# Nanobody edits against Arabidopsis GALT6

This site on hydroxyproline O-galactosyltransferase GALT6, from Arabidopsis thaliana, mixes charged side chains with methionines and aromatic rings across strands and loops. A binder has to cover the nonpolar surface without stripping water from charges and leaving them unpaired.

The binder is a 123-residue nanobody, and both chains are numbered sequentially, not by an antibody scheme. All structures are computer models, and every effect on binding is predicted from them rather than measured.

Target sequence: NIMELPCGLTLGSHITVVGKPRAAHSEKDPKISMLKEGDEAVKVSQFKLELQGLKAVEGEEPPRILHLNPRLKGDWSGKPVIEQNTCYRMQWGSAQRCEGWRSRDDEETVDGQVKCEKWARDDSITSKEEESSKAASWWLSRLIGRSKKVTVEWPFPFTVDKLFVLTLSAGLEGYHVSVDGKHVTSFPYRTGFTLEDATGLTINGDIDVHSVFAG

Starting nanobody: QLQLQESGPGLVKPSETLSLTCTVSGGSISSISYYWGWIRQPPGKGLEWIGHITYSGSTAYNPSLENRVTISVDTSKNQFSLKLSSVTAADTAVYYCARGVYDYWMEVLFEHRGQGTLVTVSS

This is the structural model for those sequences.
Amino acid sequence: NIMELPCGLTLGSHITVVGKPRAAHSEKDPKISMLKEGDEAVKVSQFKLELQGLKAVEGEEPPRILHLNPRLKGDWSGKPVIEQNTCYRMQWGSAQRCEGWRSRDDEETVDGQVKCEKWARDDSITSKEEESSKAASWWLSRLIGRSKKVTVEWPFPFTVDKLFVLTLSAGLEGYHVSVDGKHVTSFPYRTGFTLEDATGLTINGDIDVHSVFAG
Amino acid sequence: QLQLQESGPGLVKPSETLSLTCTVSGGSISSISYYWGWIRQPPGKGLEWIGHITYSGSTAYNPSLENRVTISVDTSKNQFSLKLSSVTAADTAVYYCARGVYDYWMEVLFEHRGQGTLVTVSS
Repeated sequence: NIMELPCGLTLGSHITVVGKPRAAHSEKDPKISMLKEGDEAVKVSQFKLELQGLKAVEGEEPPRILHLNPRLKGDWSGKPVIEQNTCYRMQWGSAQRCEGWRSRDDEETVDGQVKCEKWARDDSITSKEEESSKAASWWLSRLIGRSKKVTVEWPFPFTVDKLFVLTLSAGLEGYHVSVDGKHVTSFPYRTGFTLEDATGLTINGDIDVHSVFAG
Repeated sequence: QLQLQESGPGLVKPSETLSLTCTVSGGSISSISYYWGWIRQPPGKGLEWIGHITYSGSTAYNPSLENRVTISVDTSKNQFSLKLSSVTAADTAVYYCARGVYDYWMEVLFEHRGQGTLVTVSS
């Protein structure tokens, strides 16, 4: 673990991660993309931040209470996404995918925050050649709670080679993730895990981790 | 609607080959999106990954078992199978077939599994 949590988490706990995503690399058989026979290798940049919990059975891997997976490049959708899940006893739960546009589940809230904030790349799209294998997400407006007047567009929260500050906090109904002070996603607590059961934090993938703080 | 069902003998003699089949319904085994695997849980122990196979026939096996394991797919029957040779009492376990979705990490993790079938190795 990059950080041990000997007393677990409590309501209102915060973990701050300062990091910098790495540039995409070529991957011949990237598991997050749907390459066909004869396709060129896909450029992949992704990382994961995982909150580990107490083992169910001696000898098994600890559960991943929260698996937070930003995919800057290489996702099968062709767009940057953030996927979240739980993994227990070698089995994933139901994934929550933040794809930068509205889905039916995006209106659900956790502690008054939407599960997935939206992001747009309209100002970064100079032409219609977005099929150049580059994932793009863009929005003309944003809904928070019952507000319909928000038209502010956000870029995808992570940019290759740009330092970010990610805050993971424990709310009443779930975990909240902010990047550079802006809410990005919230993940409801899943049955069978308490905050006190969190044992550690791991960070892996296409990322340089500069600092991790609790507080 | 996806359903995975293990089938095969529940009793295998030592030194023989354990052979199980997983029948997939409510989904296609030929799908590019998934891989298909076997896990087991010996009595009183945790779950152990055995191996998996992709739609293209590529396999990956647990290094502790790789000399004895073969996983294969039969797309015409929408089935995949496990053969574990030279079994001993240590191979007694509940065996599960499972489906995984792709992720970049090459981690052996699954999203669905069958009900499991007990295979006992006894002389």

Each step edits the parent sequence, meaning the best design so far, and is ranked against it.

## Step 1: Y104I and W105L

Making Y104I and W105L together in the binder's CDR3 loop leaves the rank about the same, and neither is kept. Tyr104 rests on target Val44, while isoleucine also reaches Ile32, Gln46, Arg71 and Gly74, with a backbone hydrogen bond to Gln46. Trp105 lies against target Gln46, Phe47, Lys48, Asn204 and Gly205, whereas leucine meets His67 and Trp92. Gains at one position may offset losses at the other.

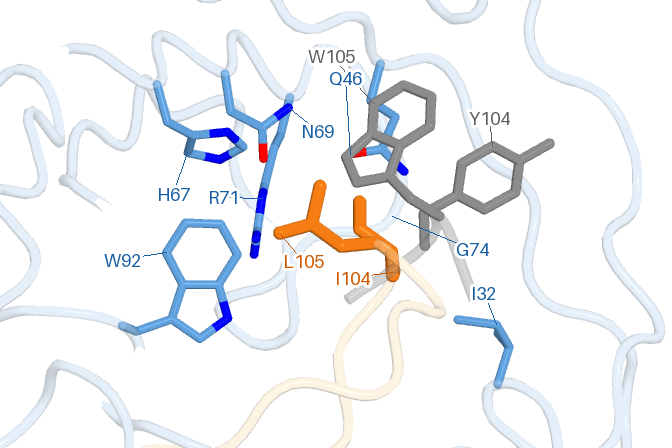
Y104I and W105L, with old side chains gray, new ones orange and target residues, including Gln46, His67 and Trp92, blue. Only one of the repeated predictions is pictured each time, with dashes for its possible hydrogen bonds; the text follows the consensus of the predictions, so the two can differ.

## Step 2: M106R and E111Q

With M106R and E111Q in CDR3, the design probably ranks lower, so the parent sequence stays. Met106 touches target Lys31. Arginine adds salt bridges to target Glu27 and Asp29 but brings its positive charge close to Lys31, a possible cost. Gln111 preserves the backbone hydrogen bond that Glu111 makes to target Gln91. Neither edit can be singled out as the cause.

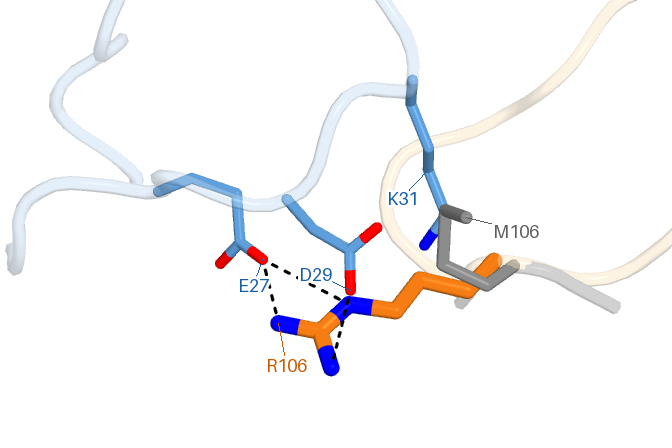
M106R with target Glu27, Asp29 and Lys31.

## Step 3: V101R and M106K

The CDR3 pair V101R and M106K ranks higher, and both are carried forward. Val101 has no steady partner, and arginine only grazes target Trp76. Lys106 trades methionine's contact with target Lys31 for a salt bridge to Glu27, while binder Phe110 settles against target Met90. Pairing with the acid without crowding Lys31 may help, though the two edits are not separated here.

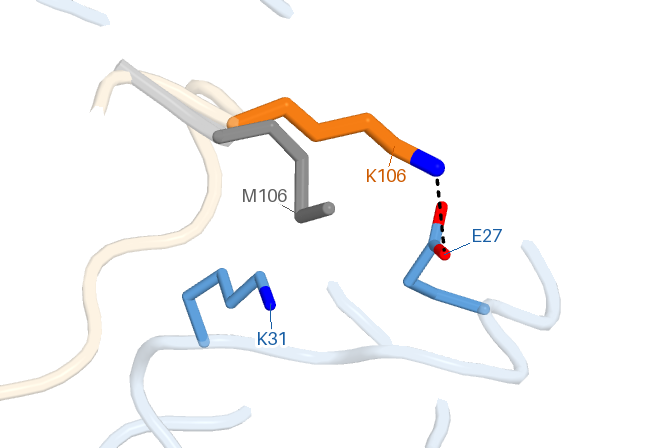
M106K with target Glu27 and Lys31.

## Step 4: L109V

L109V, in CDR3, ranks far lower and is dropped. Leu109 sits against a nonpolar patch formed by target Cys87, Met90 and Trp92. With valine, the nanobody cannot be placed reliably, so its new contacts are unknown. Valine is shorter and branches nearer the backbone, and plausibly fails to fill the patch.

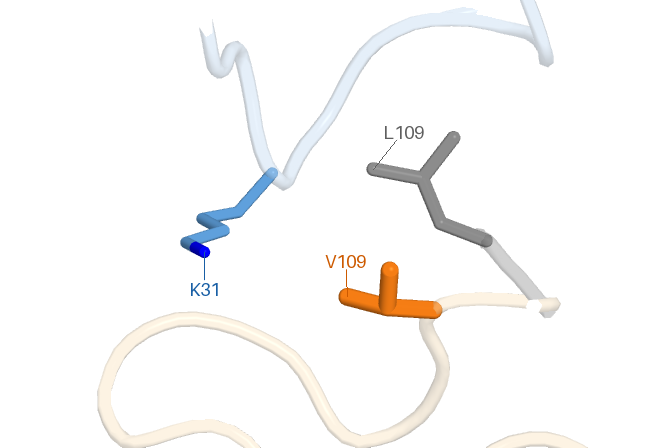
L109V with target Lys31, the parent binder superimposed on the variant's pose.

## Step 5: F110V

At the next CDR3 position, F110V also ranks far lower, and phenylalanine stays. Phe110 forms backbone-to-backbone hydrogen bonds with target Met90 and Trp92 and leans on Met90. The variant has no trustworthy binding geometry. Valine offers the same backbone groups, which suggests that the ring helps hold them in position.

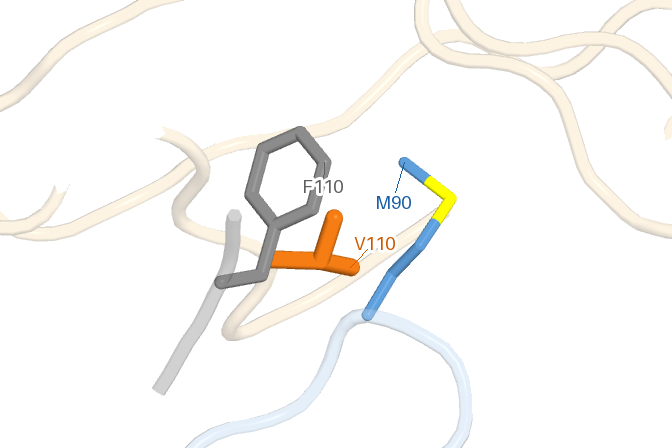
F110V with target Met90.

## Step 6: R101V and F110Y

Combining R101V with F110Y gives a design that ranks far lower and is set aside. Arg101's light contact with target Trp76 and Phe110's backbone pairing give way to an uncertain placement. Tyrosine keeps the ring but adds a hydroxyl that may be hard to accommodate. The starting design already has Val101, so suspicion falls on Tyr110, although the reversion may contribute.

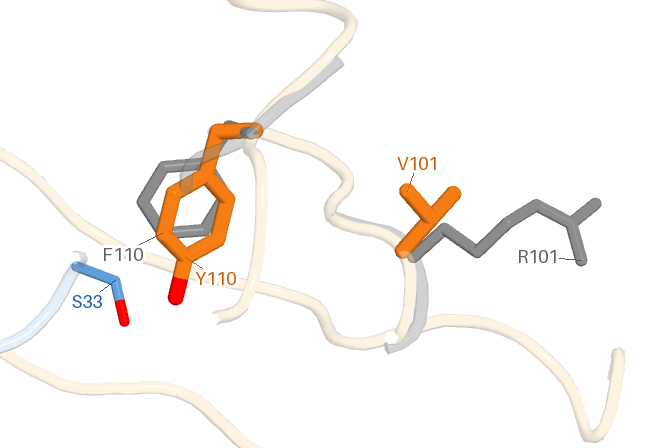
F110Y and R101V with target Ser33, the parent binder superimposed on the variant's pose.

## Step 7: R101V and F110M

R101V with F110M likewise ranks far lower, leaving the parent sequence unchanged. No dependable model shows whether the pairing with target Met90 and Trp92 survives. Methionine is nonpolar but flexible, and lacks a flat ring. Together, the variants at binder position 110 suggest a need for phenylalanine's particular shape, though only F110V tests that position alone.

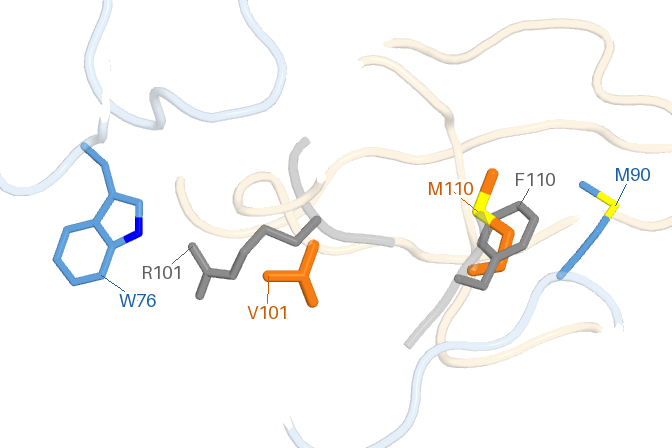
F110M and R101V with target Trp76 and Met90.

## Step 8: A60F

A60F, in CDR2, ranks far higher and joins the parent sequence. Ala60 makes no lasting contact, while phenylalanine reaches Pro30 and Lys31 in a target loop. Proline's ring and lysine's hydrocarbon stem both suit an aromatic partner, which likely explains the gain.

Elsewhere, binder Tyr55 meets target Lys36, and the backbone of binder Asp103 hydrogen-bonds to target Gln46. Binder Phe110 gives up its packing against target Met90.

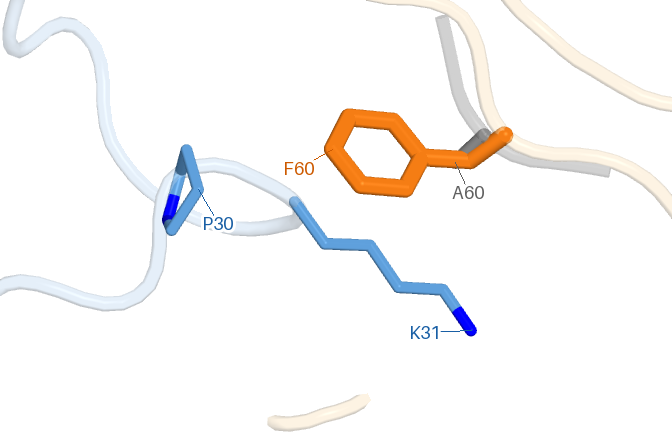
A60F with target Pro30 and Lys31.

## Step 9: L109M

Back in CDR3, L109M ranks far lower and is not kept. Methionine touches target Cys87, Met90 and Trp92, as leucine does, but the nanobody shifts. Its framework residues Ile39 and Trp49 leave target Met90, and its Gln41 loses a hydrogen bond to target Arg89. New contacts, including those with target Met34 and Lys36, apparently do not compensate. Since valine also fares badly, leucine's length and branching seem to matter for seating the binder.

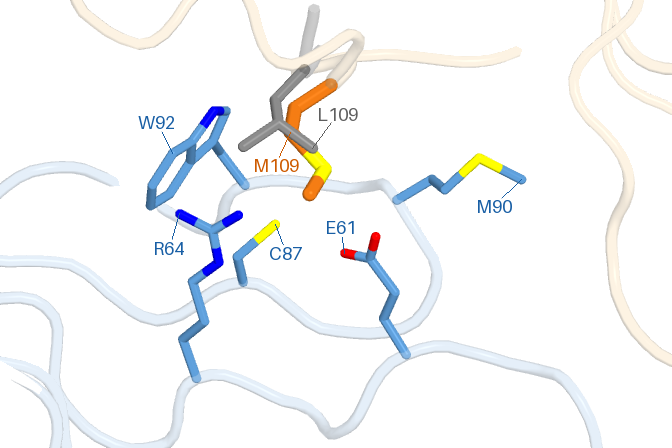
L109M with target Glu61, Arg64, Cys87, Met90 and Trp92.

## Step 10: E111D

The rank holds about level with E111D, so this CDR3 edit is not adopted. Both acids only brush target Gln91 and Trp92. Binder Tyr55 and Arg113 gain hydrogen bonds to target Lys36 and the Arg89 backbone, respectively, while binder Trp49 leaves target Met90. The length of the acid seems to matter little at this peripheral position.

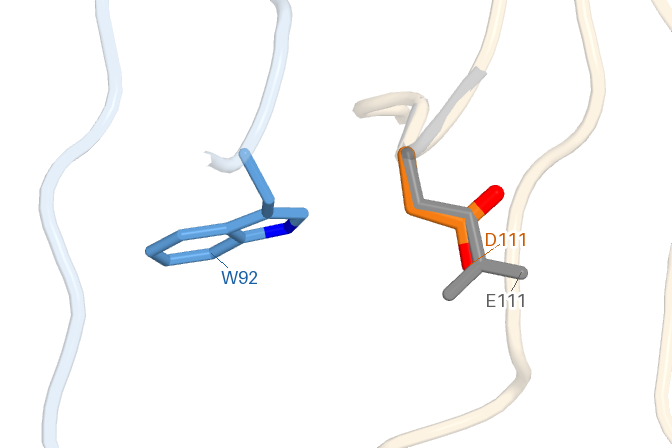
E111D with target Trp92.

## Step 11: E111T

E111T ranks slightly higher and is carried forward. Threonine is smaller and uncharged, yet it skims target Gln91 and Trp92 just as glutamate does. The contacts do not explain the small gain.

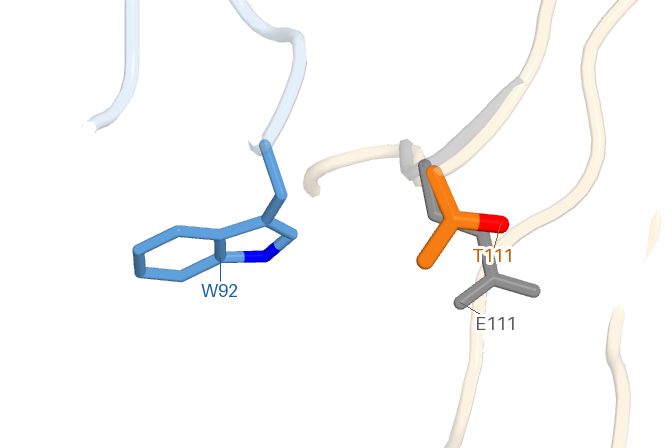
E111T with target Trp92.

## Step 12: W105H

The CDR3 edit W105H ranks far lower, and tryptophan remains. In the parent sequence, Trp105 hydrogen-bonds to target Gln46 and Asn69 and spreads over Phe47, Lys48, Asn204 and Gly205. The histidine variant finds no convincing position. Its smaller ring can form hydrogen bonds but probably covers too little nonpolar surface. The more hydrophobic leucine is tolerated in step 1, though only alongside Y104I and in an earlier parent sequence.

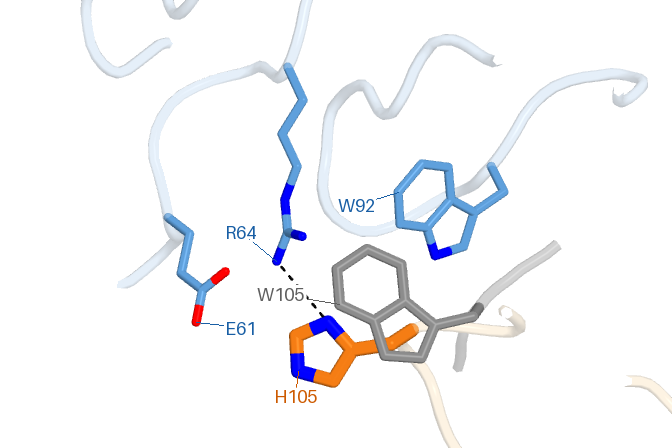
W105H with target Glu61, Arg64 and Trp92, the parent binder superimposed on the variant's pose.

## Step 13: H52Q

In CDR2, H52Q ranks about even with the parent sequence and is left out. His52 lies against target Lys31, which glutamine hardly reaches. Binder Tyr55 gains packing against target Met34 and a hydrogen bond to its backbone, while binder Trp49 and Ser56 lose target Met90 and Lys36, respectively. These changes may roughly cancel.

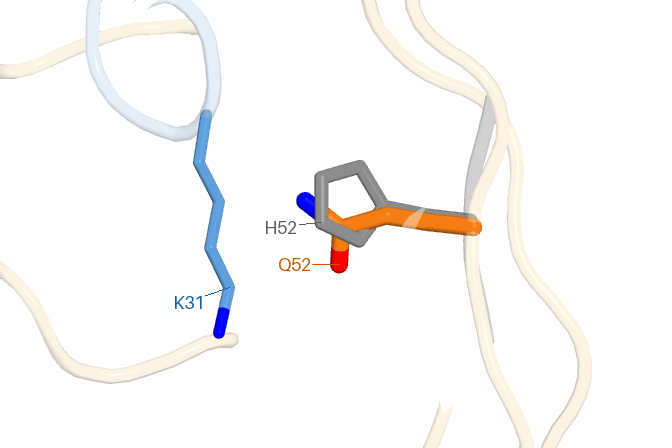
H52Q with target Lys31.

## Step 14: F60E

With F60E in CDR2, the design ranks lower, so Phe60 stays. Both side chains touch target Lys31, and glutamate adds a salt bridge to it. Contacts with target Leu35 appear, but binder Trp49, Ser56 and Tyr102 lose their packing on target Met90, Lys36 and Ile32, respectively. A salt bridge competes with water, and here it may be worth less than aromatic cover for the lysine's stem.

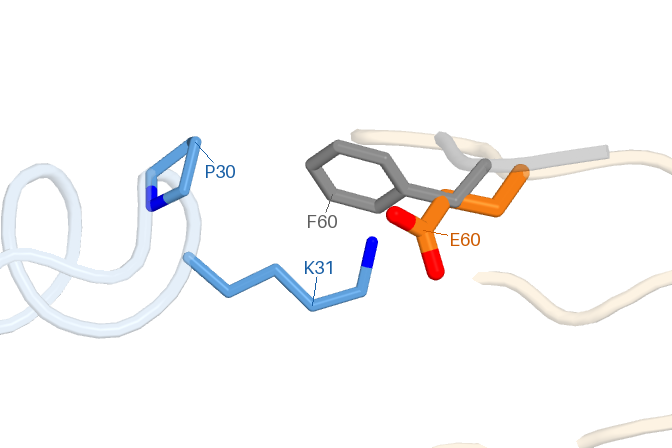
F60E with target Pro30 and Lys31.

## A60F, V101R, M106K and E111T together

The best design comes from step 11, carries these four edits and ranks far higher than the start. Its interface is predicted with confidence.

Final nanobody: QLQLQESGPGLVKPSETLSLTCTVSGGSISSISYYWGWIRQPPGKGLEWIGHITYSGSTFYNPSLENRVTISVDTSKNQFSLKLSSVTAADTAVYYCARGRYDYWKEVLFTHRGQGTLVTVSS

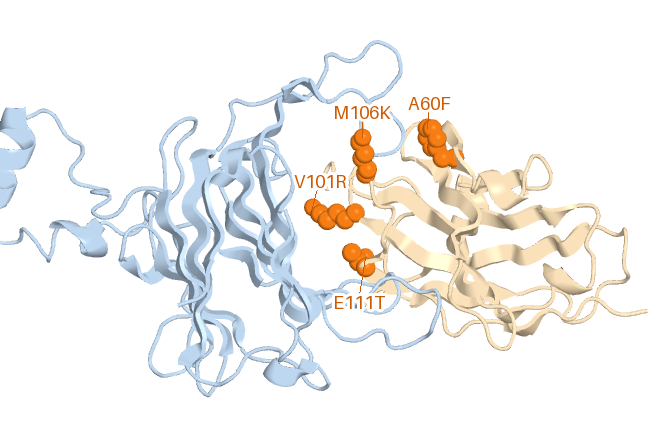
The whole final complex, with the target pale blue, the binder pale orange and side chains that differ from the start as orange spheres.

The predictions favor an interface carried by CDR3. They call for leucine at 109 against target Cys87, Met90 and Trp92, and phenylalanine at 110, where the backbones pair. They also favor a broad ring, Trp105, over the target surface around Gln46. Binder Glu107 forms salt bridges with target Lys48 and Arg64, and the framework meets target Arg89 and Met90, but no step edits these binder residues.

In CDR2, the predictions prefer phenylalanine at 60, beside target Lys31, to alanine or glutamate. Binder Arg101 and Lys106 are favored as a pair, although the Lys106 salt bridge is not among the final contacts. Binder positions 52 and 111 appear more tolerant, with a slight preference for Thr111.

For predicted binding, the edits to avoid are reshaping Leu109 or Phe110, even conservatively, shrinking Trp105 to histidine, and trading the Phe60 ring for an acid.